# Varying a nanobody against a ketosteroid isomerase-like protein

The starting design was a 124-residue nanobody modelled against a largely helical surface of a ketosteroid isomerase-like protein.

Target sequence: MTEELGVVQDFYAALADRDPAALLGALHEDFVLTLSPGLPLAVDREFRGRESAVANVWGRIPADVELHCEPDRKLPVGPGEFVVLGHYRGDGWSAPFAHVVSMRDGRIGSLRQITDTRSWPDLRAAG

Starting nanobody: EVQLLESGGGEVQPGGSLRLSCAASGFTFSDYSMSWYRQAPGKQREWVSTIASGGTTYYAESVKGRFTISRDNAKNTLYLQMSSLRAEDTAVYYCAKSNRPSGSRASGFNPPYWGQGTLVTVKP

Co-folded model of the target and the binder:
């Protein structure tokens, strides 16, 4: 559990750095990302495979957009299971989140995001 | 001062090949992961490929099997060998450096460093 919490911490550090190598290293090769419906960055709610999540979600955040994923609490809720509470923050906006994180083979196997999508601005090019 | 200089772009026929280079300076190159991104006109910048400091490589599905990322730590140079090029590969290609050495941890906002880009045009 302590080592798995370290992997979860590495994941959030990699998001903060927008570092694809660190992100991919924290994720299981069969990783599944599930997003809240209506997020501005996603064409779909579910992405299978760690490269798919990076290419279609995190790797599409425009370089000039301020977006911070700031965990506040990381709650172990069972073997290999975490609920992470925090906020997304950008220029003039904030949205709370919960991430339900399940571990697989010492890496993150799935992440389900729950956030207040109404608080999100349009982050796409014409935004 | 960190500097990343891309080169090797140009015009090519569909099915052709190009090799992009990124000369890096101002940091200990071998300690950092390096990436390629691209941006087509009027579209968002997208991730293409990453090579970790330890040599592990990752590719976006759209380029897997056609592009090969590599690095030469002795020359402080990142490469992207592109083959079987298609019209949709037309874009400005950017070299990117991770903000921190591999294995370190941080919090807060730390955007990656970007080069100026090199244009690849695949003729219709």
């Amino acid at each position: 559990m302590t080592e798995e919490l370290g992997v979860v911490q590495d994941f959030y550090a990699a998001l903060a750095d927008r570092d694809p190598a660190a992100l991919l290293g924290a994720l299981h090769e069969d990783f599944v990302l599930t997003l809240s419906p209506g997020l501005p960055l996603a064409v779909d709610r579910e992405f299978r495979g760690r490269e798919s999540a990076v290419a279609n979600v995190w790797g599409r955040i425009p370089a000039d957009v301020e977006l911070h994923c700031e965990p506040d609490r990381k709650l172990p809720v069972g073997p290999g299971e975490f609920v992470v509470l925090g906020h997304y923050r950008g220029d003039g906006w904030s949205a709370p989140f919960a991430h339900v994180v399940s571990m697989r083979d010492g890496r993150i196997g799935s992440l389900r995001q729950i956030t207040d999508t109404r608080s999100w601005p349009d982050l796409r090019a014409a935004g | 001062e960190v500097q990343l200089l891309e080169s090797g772009g140009g015009e090519v026929q569909p099915g052709g090949s190009l090799r992009l280079s990124c000369a890096a300076s101002g940091f200990t190159f071998s300690d950092y992961s390096m990436s390629w991104y691209r941006q087509a006109p009027g579209k968002q910048r997208e991730w293409v490929s990453t090579i970790a400091s330890g040599g592990t490589t990752y590719y976006a599905e759209s380029v897997k099997g056609r592009f090969t990322i590599s690095r030469d730590n002795a020359k402080n140079t990142l490469y992207l060998q592109m083959s079987s090029l298609r019209a949709e590969d037309t874009a400005v290609y950017y070299c990117a450096k991770s903000n921190r050495p591999s294995g370190s941890r941080a919090s807060g906002f730390n955007p990656p460093y970007w080069g100026q880009g090199t244009l690849v045009t695949v003729k219709p």

Numbering runs sequentially along each chain and follows no antibody scheme. The binder's framework residue W47 lay against target P20, L24, E51, V54 and A55, while its neighbour E46 formed a salt bridge with target R60. CDR2 adjoined the same patch, CDR1 reached target D19, and CDR3 met the target's acidic D10 and D17, among other residues.

All structures and outcomes here came from comparing computer predictions, and none was measured. Each candidate carried one replacement in the incumbent, meaning the best binder design up to that point.

## 1. R100F

In CDR3, R100 formed a salt bridge with target D17. Versus the incumbent, R100F was predicted to bind worse. The candidate could not be placed reliably on the target, but a plausible cost was the lost charge pairing, which phenylalanine cannot supply.

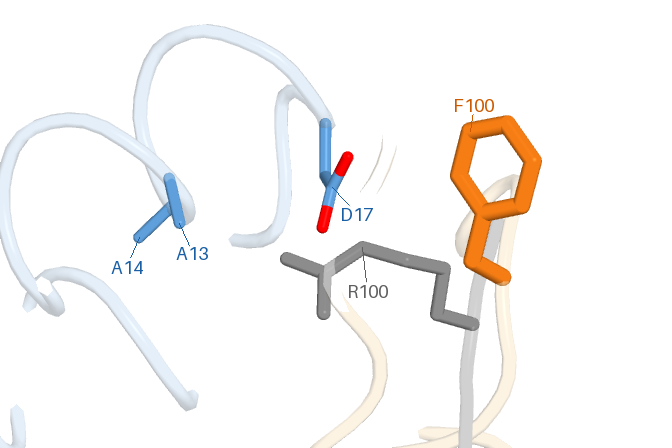
R100F is shown with the old side chain in gray, the new one in orange, and target A13, A14 and D17 in blue. In every panel, a dashed line is a polar contact in that particular model; the discussion ignores those that don't recur across predictions.

## 2. G108D

G108, also in CDR3, only grazed target A16. In silico, the G108D candidate's affinity declined relative to the incumbent. No dependable pose emerged. Aspartate may have restricted a backbone that needed glycine's freedom, or brought an unwelcome negative charge toward an acidic surface.

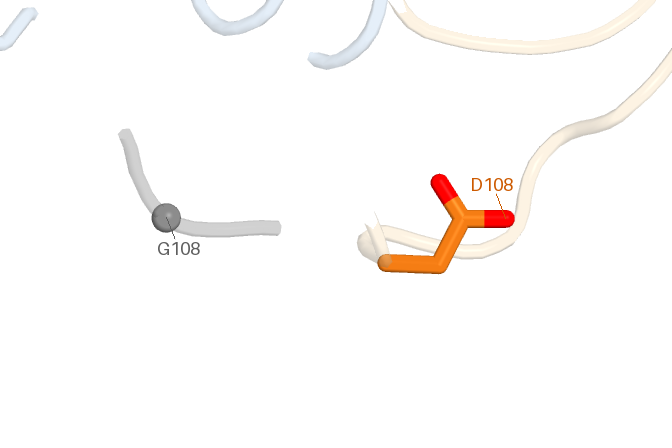
G108D is laid onto the earlier design's pose, with no target residue near enough to draw.

## 3. R100S

R100S put a small polar side chain in place of the arginine paired with target D17. The change decreased the binder's predicted affinity and left its placement uncertain. Since serine and phenylalanine differ so much in size, their shared loss of arginine's charge was the simplest explanation.

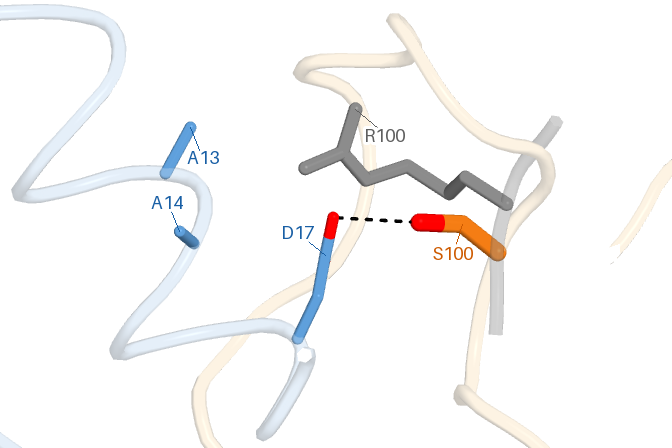
R100S is shown beside target A13, A14 and D17.

## 4. S35V

S35 in CDR1 made only glancing contact with target P20. Candidate S35V behaved as a compromised binder in the prediction. Without a trustworthy pose, the cause stayed open, although a branched, nonpolar valine may have fitted poorly in the space serine occupied.

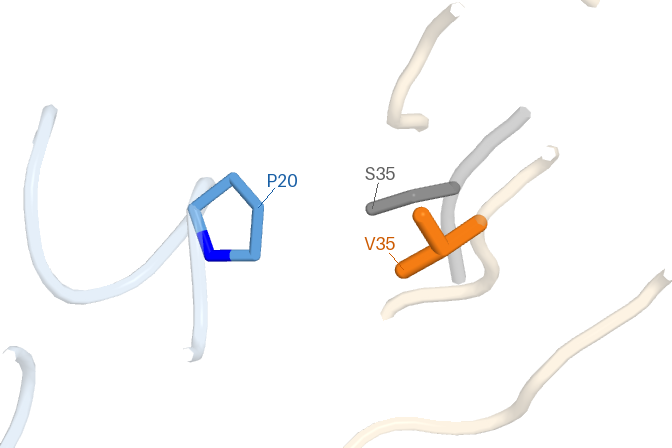
S35V is shown beside target P20.

## 5. S33Y

S33 in CDR1 formed a hydrogen bond to target D19. With S33Y included, the binder was expected to underperform the incumbent. Its new contacts could not be assigned with confidence. Tyrosine retains a hydroxyl but carries it on a large ring, which probably needed more room than this position offered.

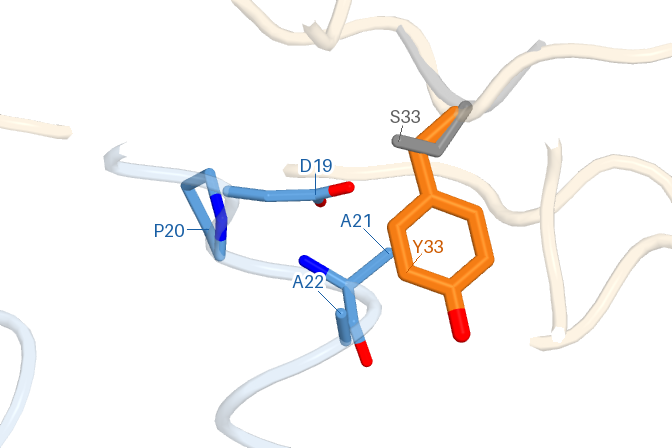
S33Y is laid onto the earlier design's pose near target D19, P20, A21 and A22.

## 6. S98R

S98, near the base of CDR3, rested against target D19. Relative to the incumbent, S98R weakened the modelled association, and no convincing binding arrangement was found. A positive charge near aspartate can be favourable, but arginine's bulk may have outweighed any attraction.

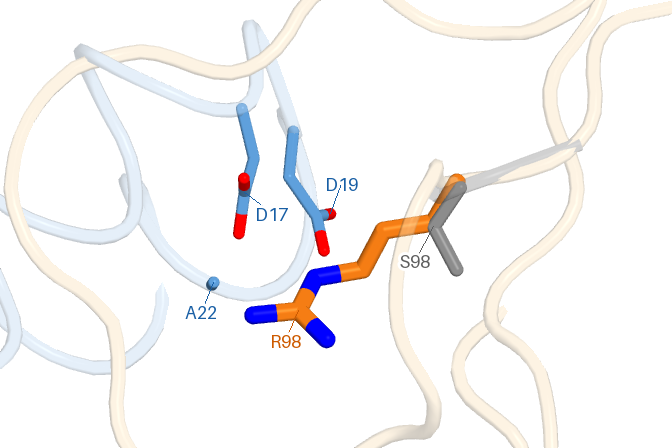
S98R is laid onto the earlier design's pose near target D17, D19 and A22.

## 7. T50I

T50 in CDR2 sat against target P20 and A21. T50I was predicted to bind worse than the incumbent, and its pose was unresolved. Isoleucine's nonpolar character should suit proline and alanine, so its greater size was the likelier problem.

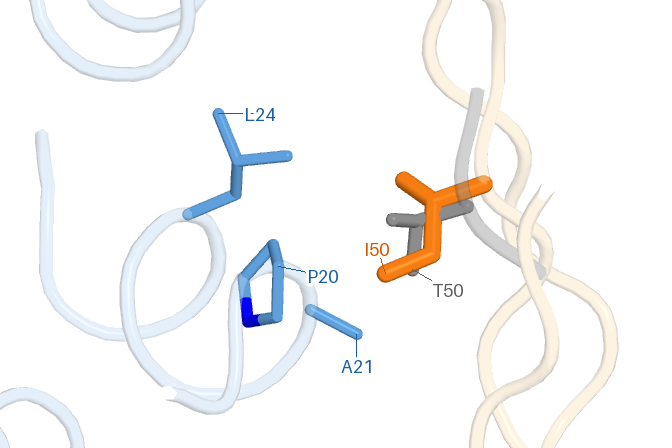
T50I is shown with target P20, A21 and L24.

## 8. S98D

S98D introduced an acid where serine had lain against target D19. The computed affinity fell below the incumbent's, so the starting design still stood. There was no reliable pose to inspect. Repulsion from target D19 was possible, but the setbacks with both charges suggested a preference for a small, neutral residue.

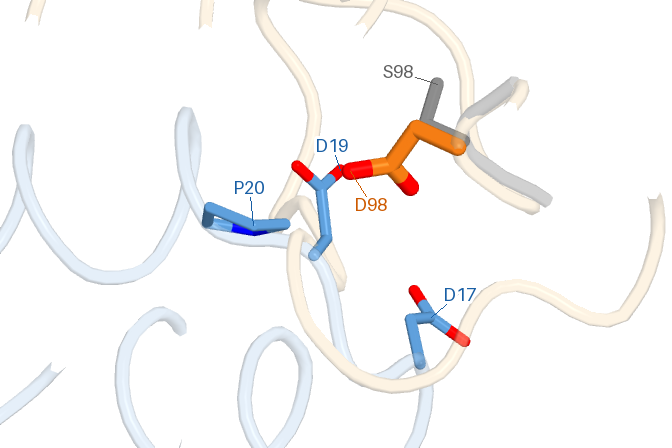
S98D is laid onto the earlier design's pose near target D17, D19 and P20.

## 9. F109G

The ring of F109 in CDR3 leaned on target H68. The F109G change increased the binder's predicted affinity, and this candidate became the incumbent.

G109 made a backbone hydrogen bond to target D17, while binder P112 lost its contact with target R18. Glycine can adopt backbone angles that other residues disfavour, and it may have let the loop settle around target D17. That fit was apparently worth more than the packing given up.

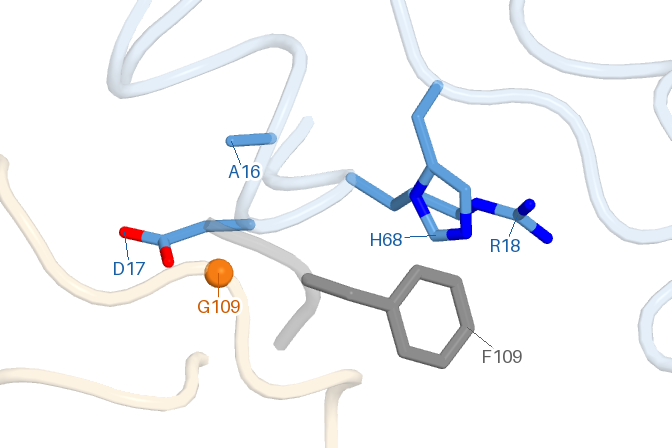
F109G is shown with target A16, D17, R18 and H68.

## 10. T50V

In the new incumbent, T50 rested only on target A21. Candidate T50V behaved as an improved binder in the model and was carried forward with F109G.

V50 touched both target P20 and A21. Nearby, binder E46 gained packing against target R60, and binder W47 gained a hydrogen bond between its backbone and that of target G59. Valine has nearly threonine's shape, with a methyl replacing the hydroxyl, so it probably matched this nonpolar spot without isoleucine's extra bulk. Isoleucine had been tried before F109G, however, which made that comparison imperfect.

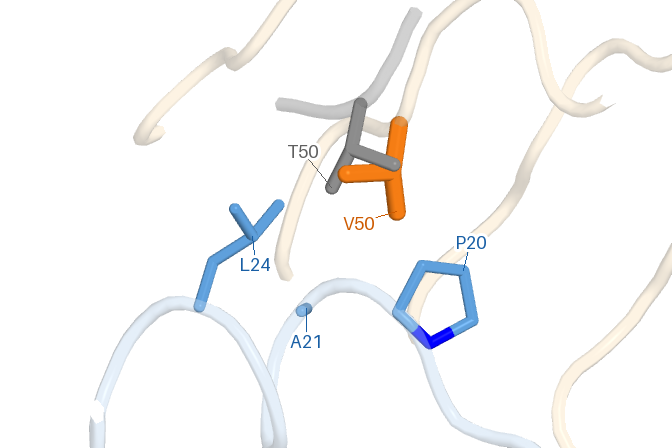
T50V is shown with target P20, A21 and L24.

## 11. V50Q

V50Q exchanged the valine lying against target P20 and A21 for a longer, polar residue. With glutamine there, the binder was expected to fall far short of the incumbent. It had no well-defined pose, but the result fitted the idea of a tight site that preferred a compact, nonpolar side chain.

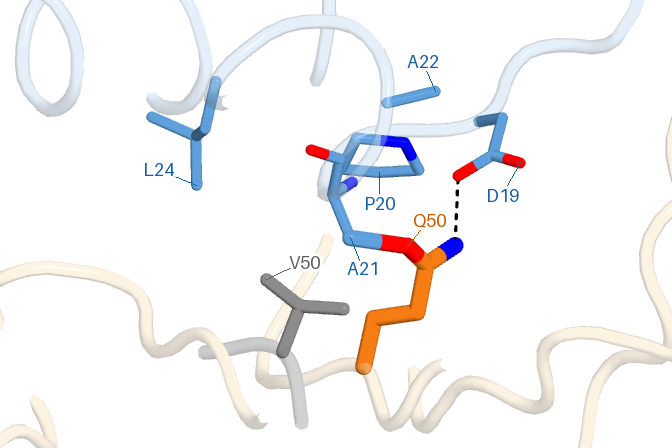
V50Q is shown with target D19, P20, A21, A22 and L24.

## 12. S33R

By this stage, binder S33 only brushed target D19 and A21. Relative to the incumbent, S33R greatly weakened the predicted association. The candidate could not be positioned with confidence. As with tyrosine, excess size was a reasonable inference, despite a charge complementary to target D19.

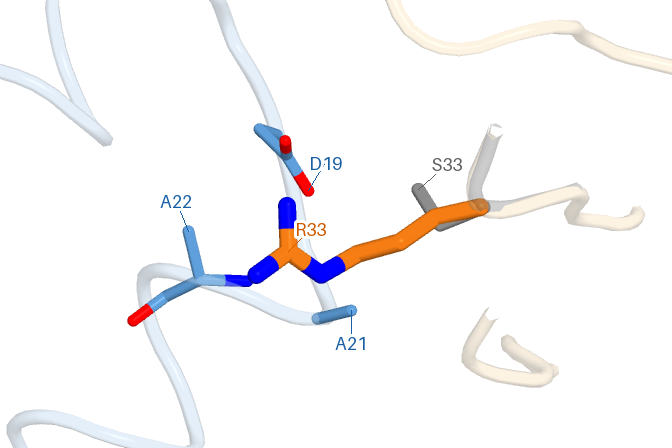
S33R is laid onto the earlier design's pose near target D19, A21 and A22.

## 13. R105M

R105 in CDR3 formed a salt bridge with D10 on a target helix. Versus the incumbent, R105M bound worse in the prediction. M105 made only marginal contact with target D10. Methionine keeps much of arginine's length but none of its charge, which pointed to the ion pair as the useful feature.

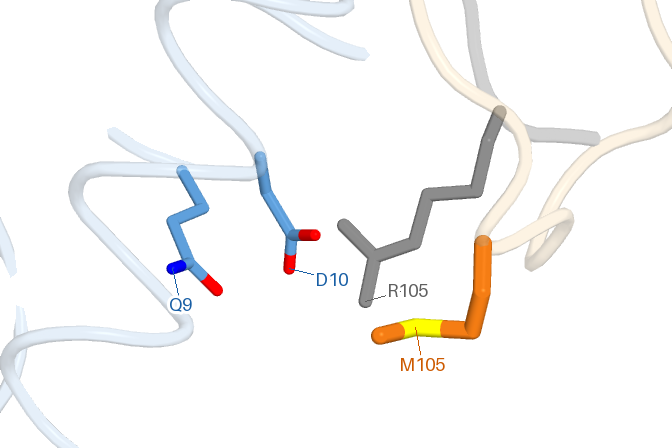
R105M is shown beside target Q9 and D10.

## 14. S104R

S104 in CDR3 had no consistent contact with the target. In silico, the S104R candidate's affinity declined relative to the incumbent. R104 found no lasting partner either, so the contacts did not explain the result.

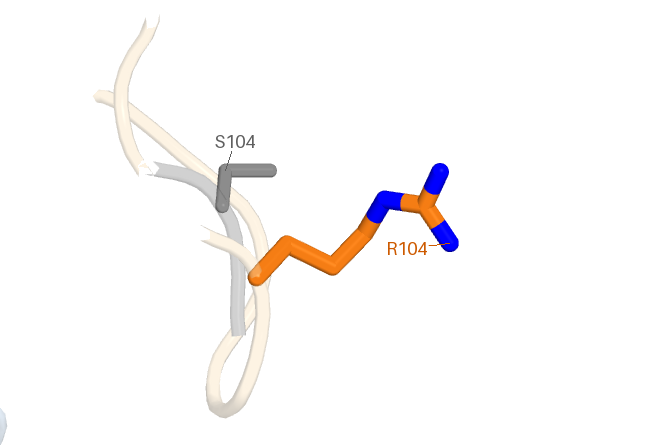
S104R is shown with the old binder laid onto the new pose and no target residue near enough to draw.

## 15. S98R

S98R was tried again, now alongside F109G and T50V, in a design where S98 scarcely reached target D19. The change sharply decreased the binder's predicted affinity.

This time a pose was available, with R98 lying against target D17 and D19 but forming no salt bridge with either. The long side chain may have disturbed the way CDR3 met target D17. Added contact alone did not make a better design.

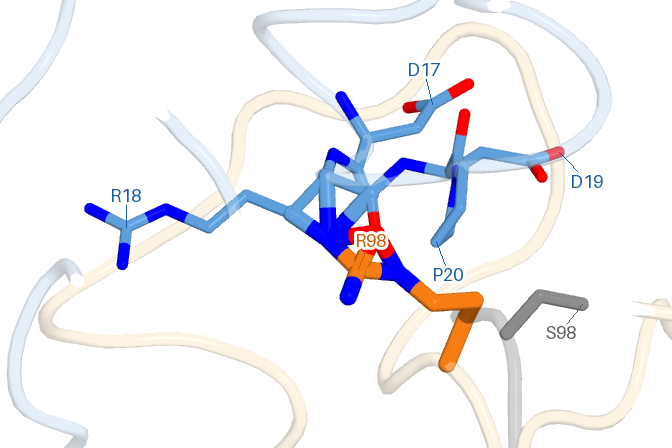
S98R is shown with target D17, R18, D19 and P20.

## 16. S33D

S33D placed a short acidic side chain where serine lightly touched target D19 and A21. The candidate behaved as an improved binder in the prediction and became the incumbent, retaining F109G and T50V.

D33 settled against target A21 but also sat close to target D19, a pairing of like charges that would normally be unfavourable. Elsewhere, framework residues Y37 and Q44 gained packing against target I61, and the backbone of binder R45 formed a hydrogen bond with the backbone of that same isoleucine. A shift in the nanobody's seating may have outweighed the repulsion, though the local contacts did not show why aspartate would cause one.

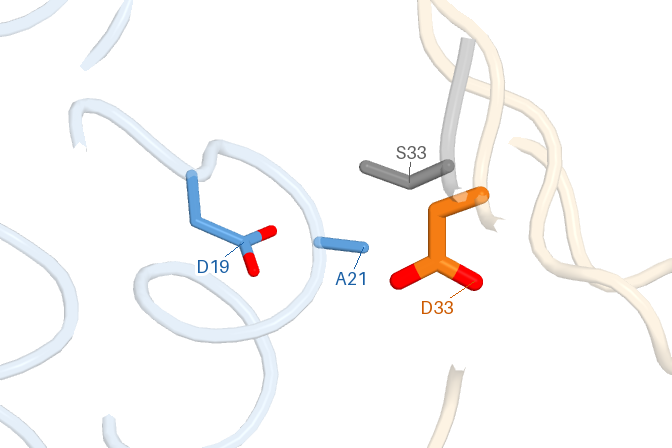
S33D is shown beside target D19 and A21.

## 17. D33E

D33E kept the charge but added one methylene to the side chain that lay against target A21 and near target D19. With this replacement, the binder was expected to underperform the incumbent by a wide margin, so D33 stayed. No credible pose was obtained. Together with tyrosine and arginine, glutamate suggested that length mattered more than charge at this position.

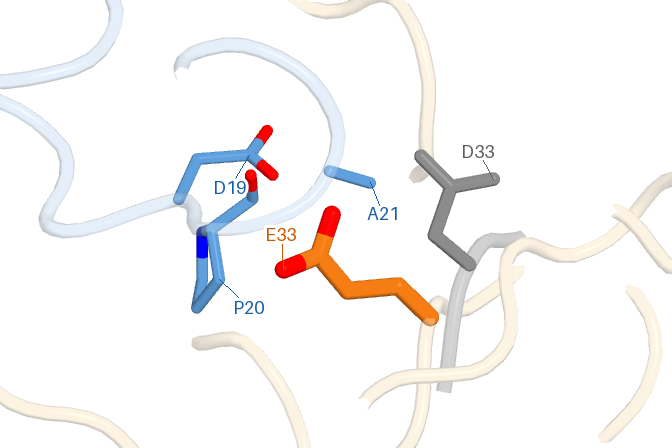
D33E is shown with target D19, P20 and A21.

## The best design and what the target favoured

The best design was candidate 16, carrying S33D+T50V+F109G. Its predicted binding was far better than the starting design's, and its interface was modelled with moderate confidence.

Final nanobody: EVQLLESGGGEVQPGGSLRLSCAASGFTFSDYDMSWYRQAPGKQREWVSVIASGGTTYYAESVKGRFTISRDNAKNTLYLQMSSLRAEDTAVYYCAKSNRPSGSRASGGNPPYWGQGTLVTVKP

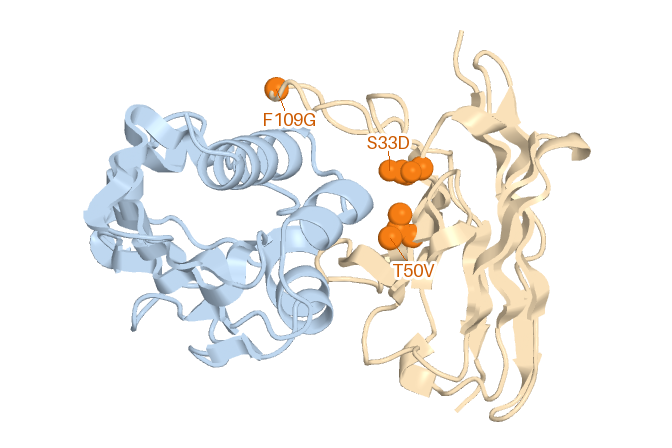
The whole final complex is shown with the target in pale blue, the binder in pale orange, and the side chains that differ from the start as orange spheres.

The predictions favoured a binder that used its framework as well as its loops. Aromatic W47 covered target P20, L24, V54, A55 and G59, with binder Y58 also on target L24. Binder Y37, Q44, R45 and W114 gathered around target I61, and binder E46 paired with target R60. None of these binder residues was varied, so their importance was inferred from contacts alone.

In CDR3, the predictions favoured glycine at 108 and 109, within a stretch from S107 to N110 whose backbone hydrogen-bonded to target D17, and a positive R105 opposite target D10. Arginine was also preferred at 100 in the starting design, although its salt bridge was absent from the final interface.

Around target D19, P20 and A21, the predictions favoured compact binder side chains: nonpolar valine at 50, short aspartate at 33, and serine at 35 and 98. They disfavoured long or bulky residues at 33 and 50, either charge at 98, and aspartate at 108. They also argued against adding arginine simply because the target surface was acidic, since doing so at 33, 98 or 104 lowered predicted binding each time.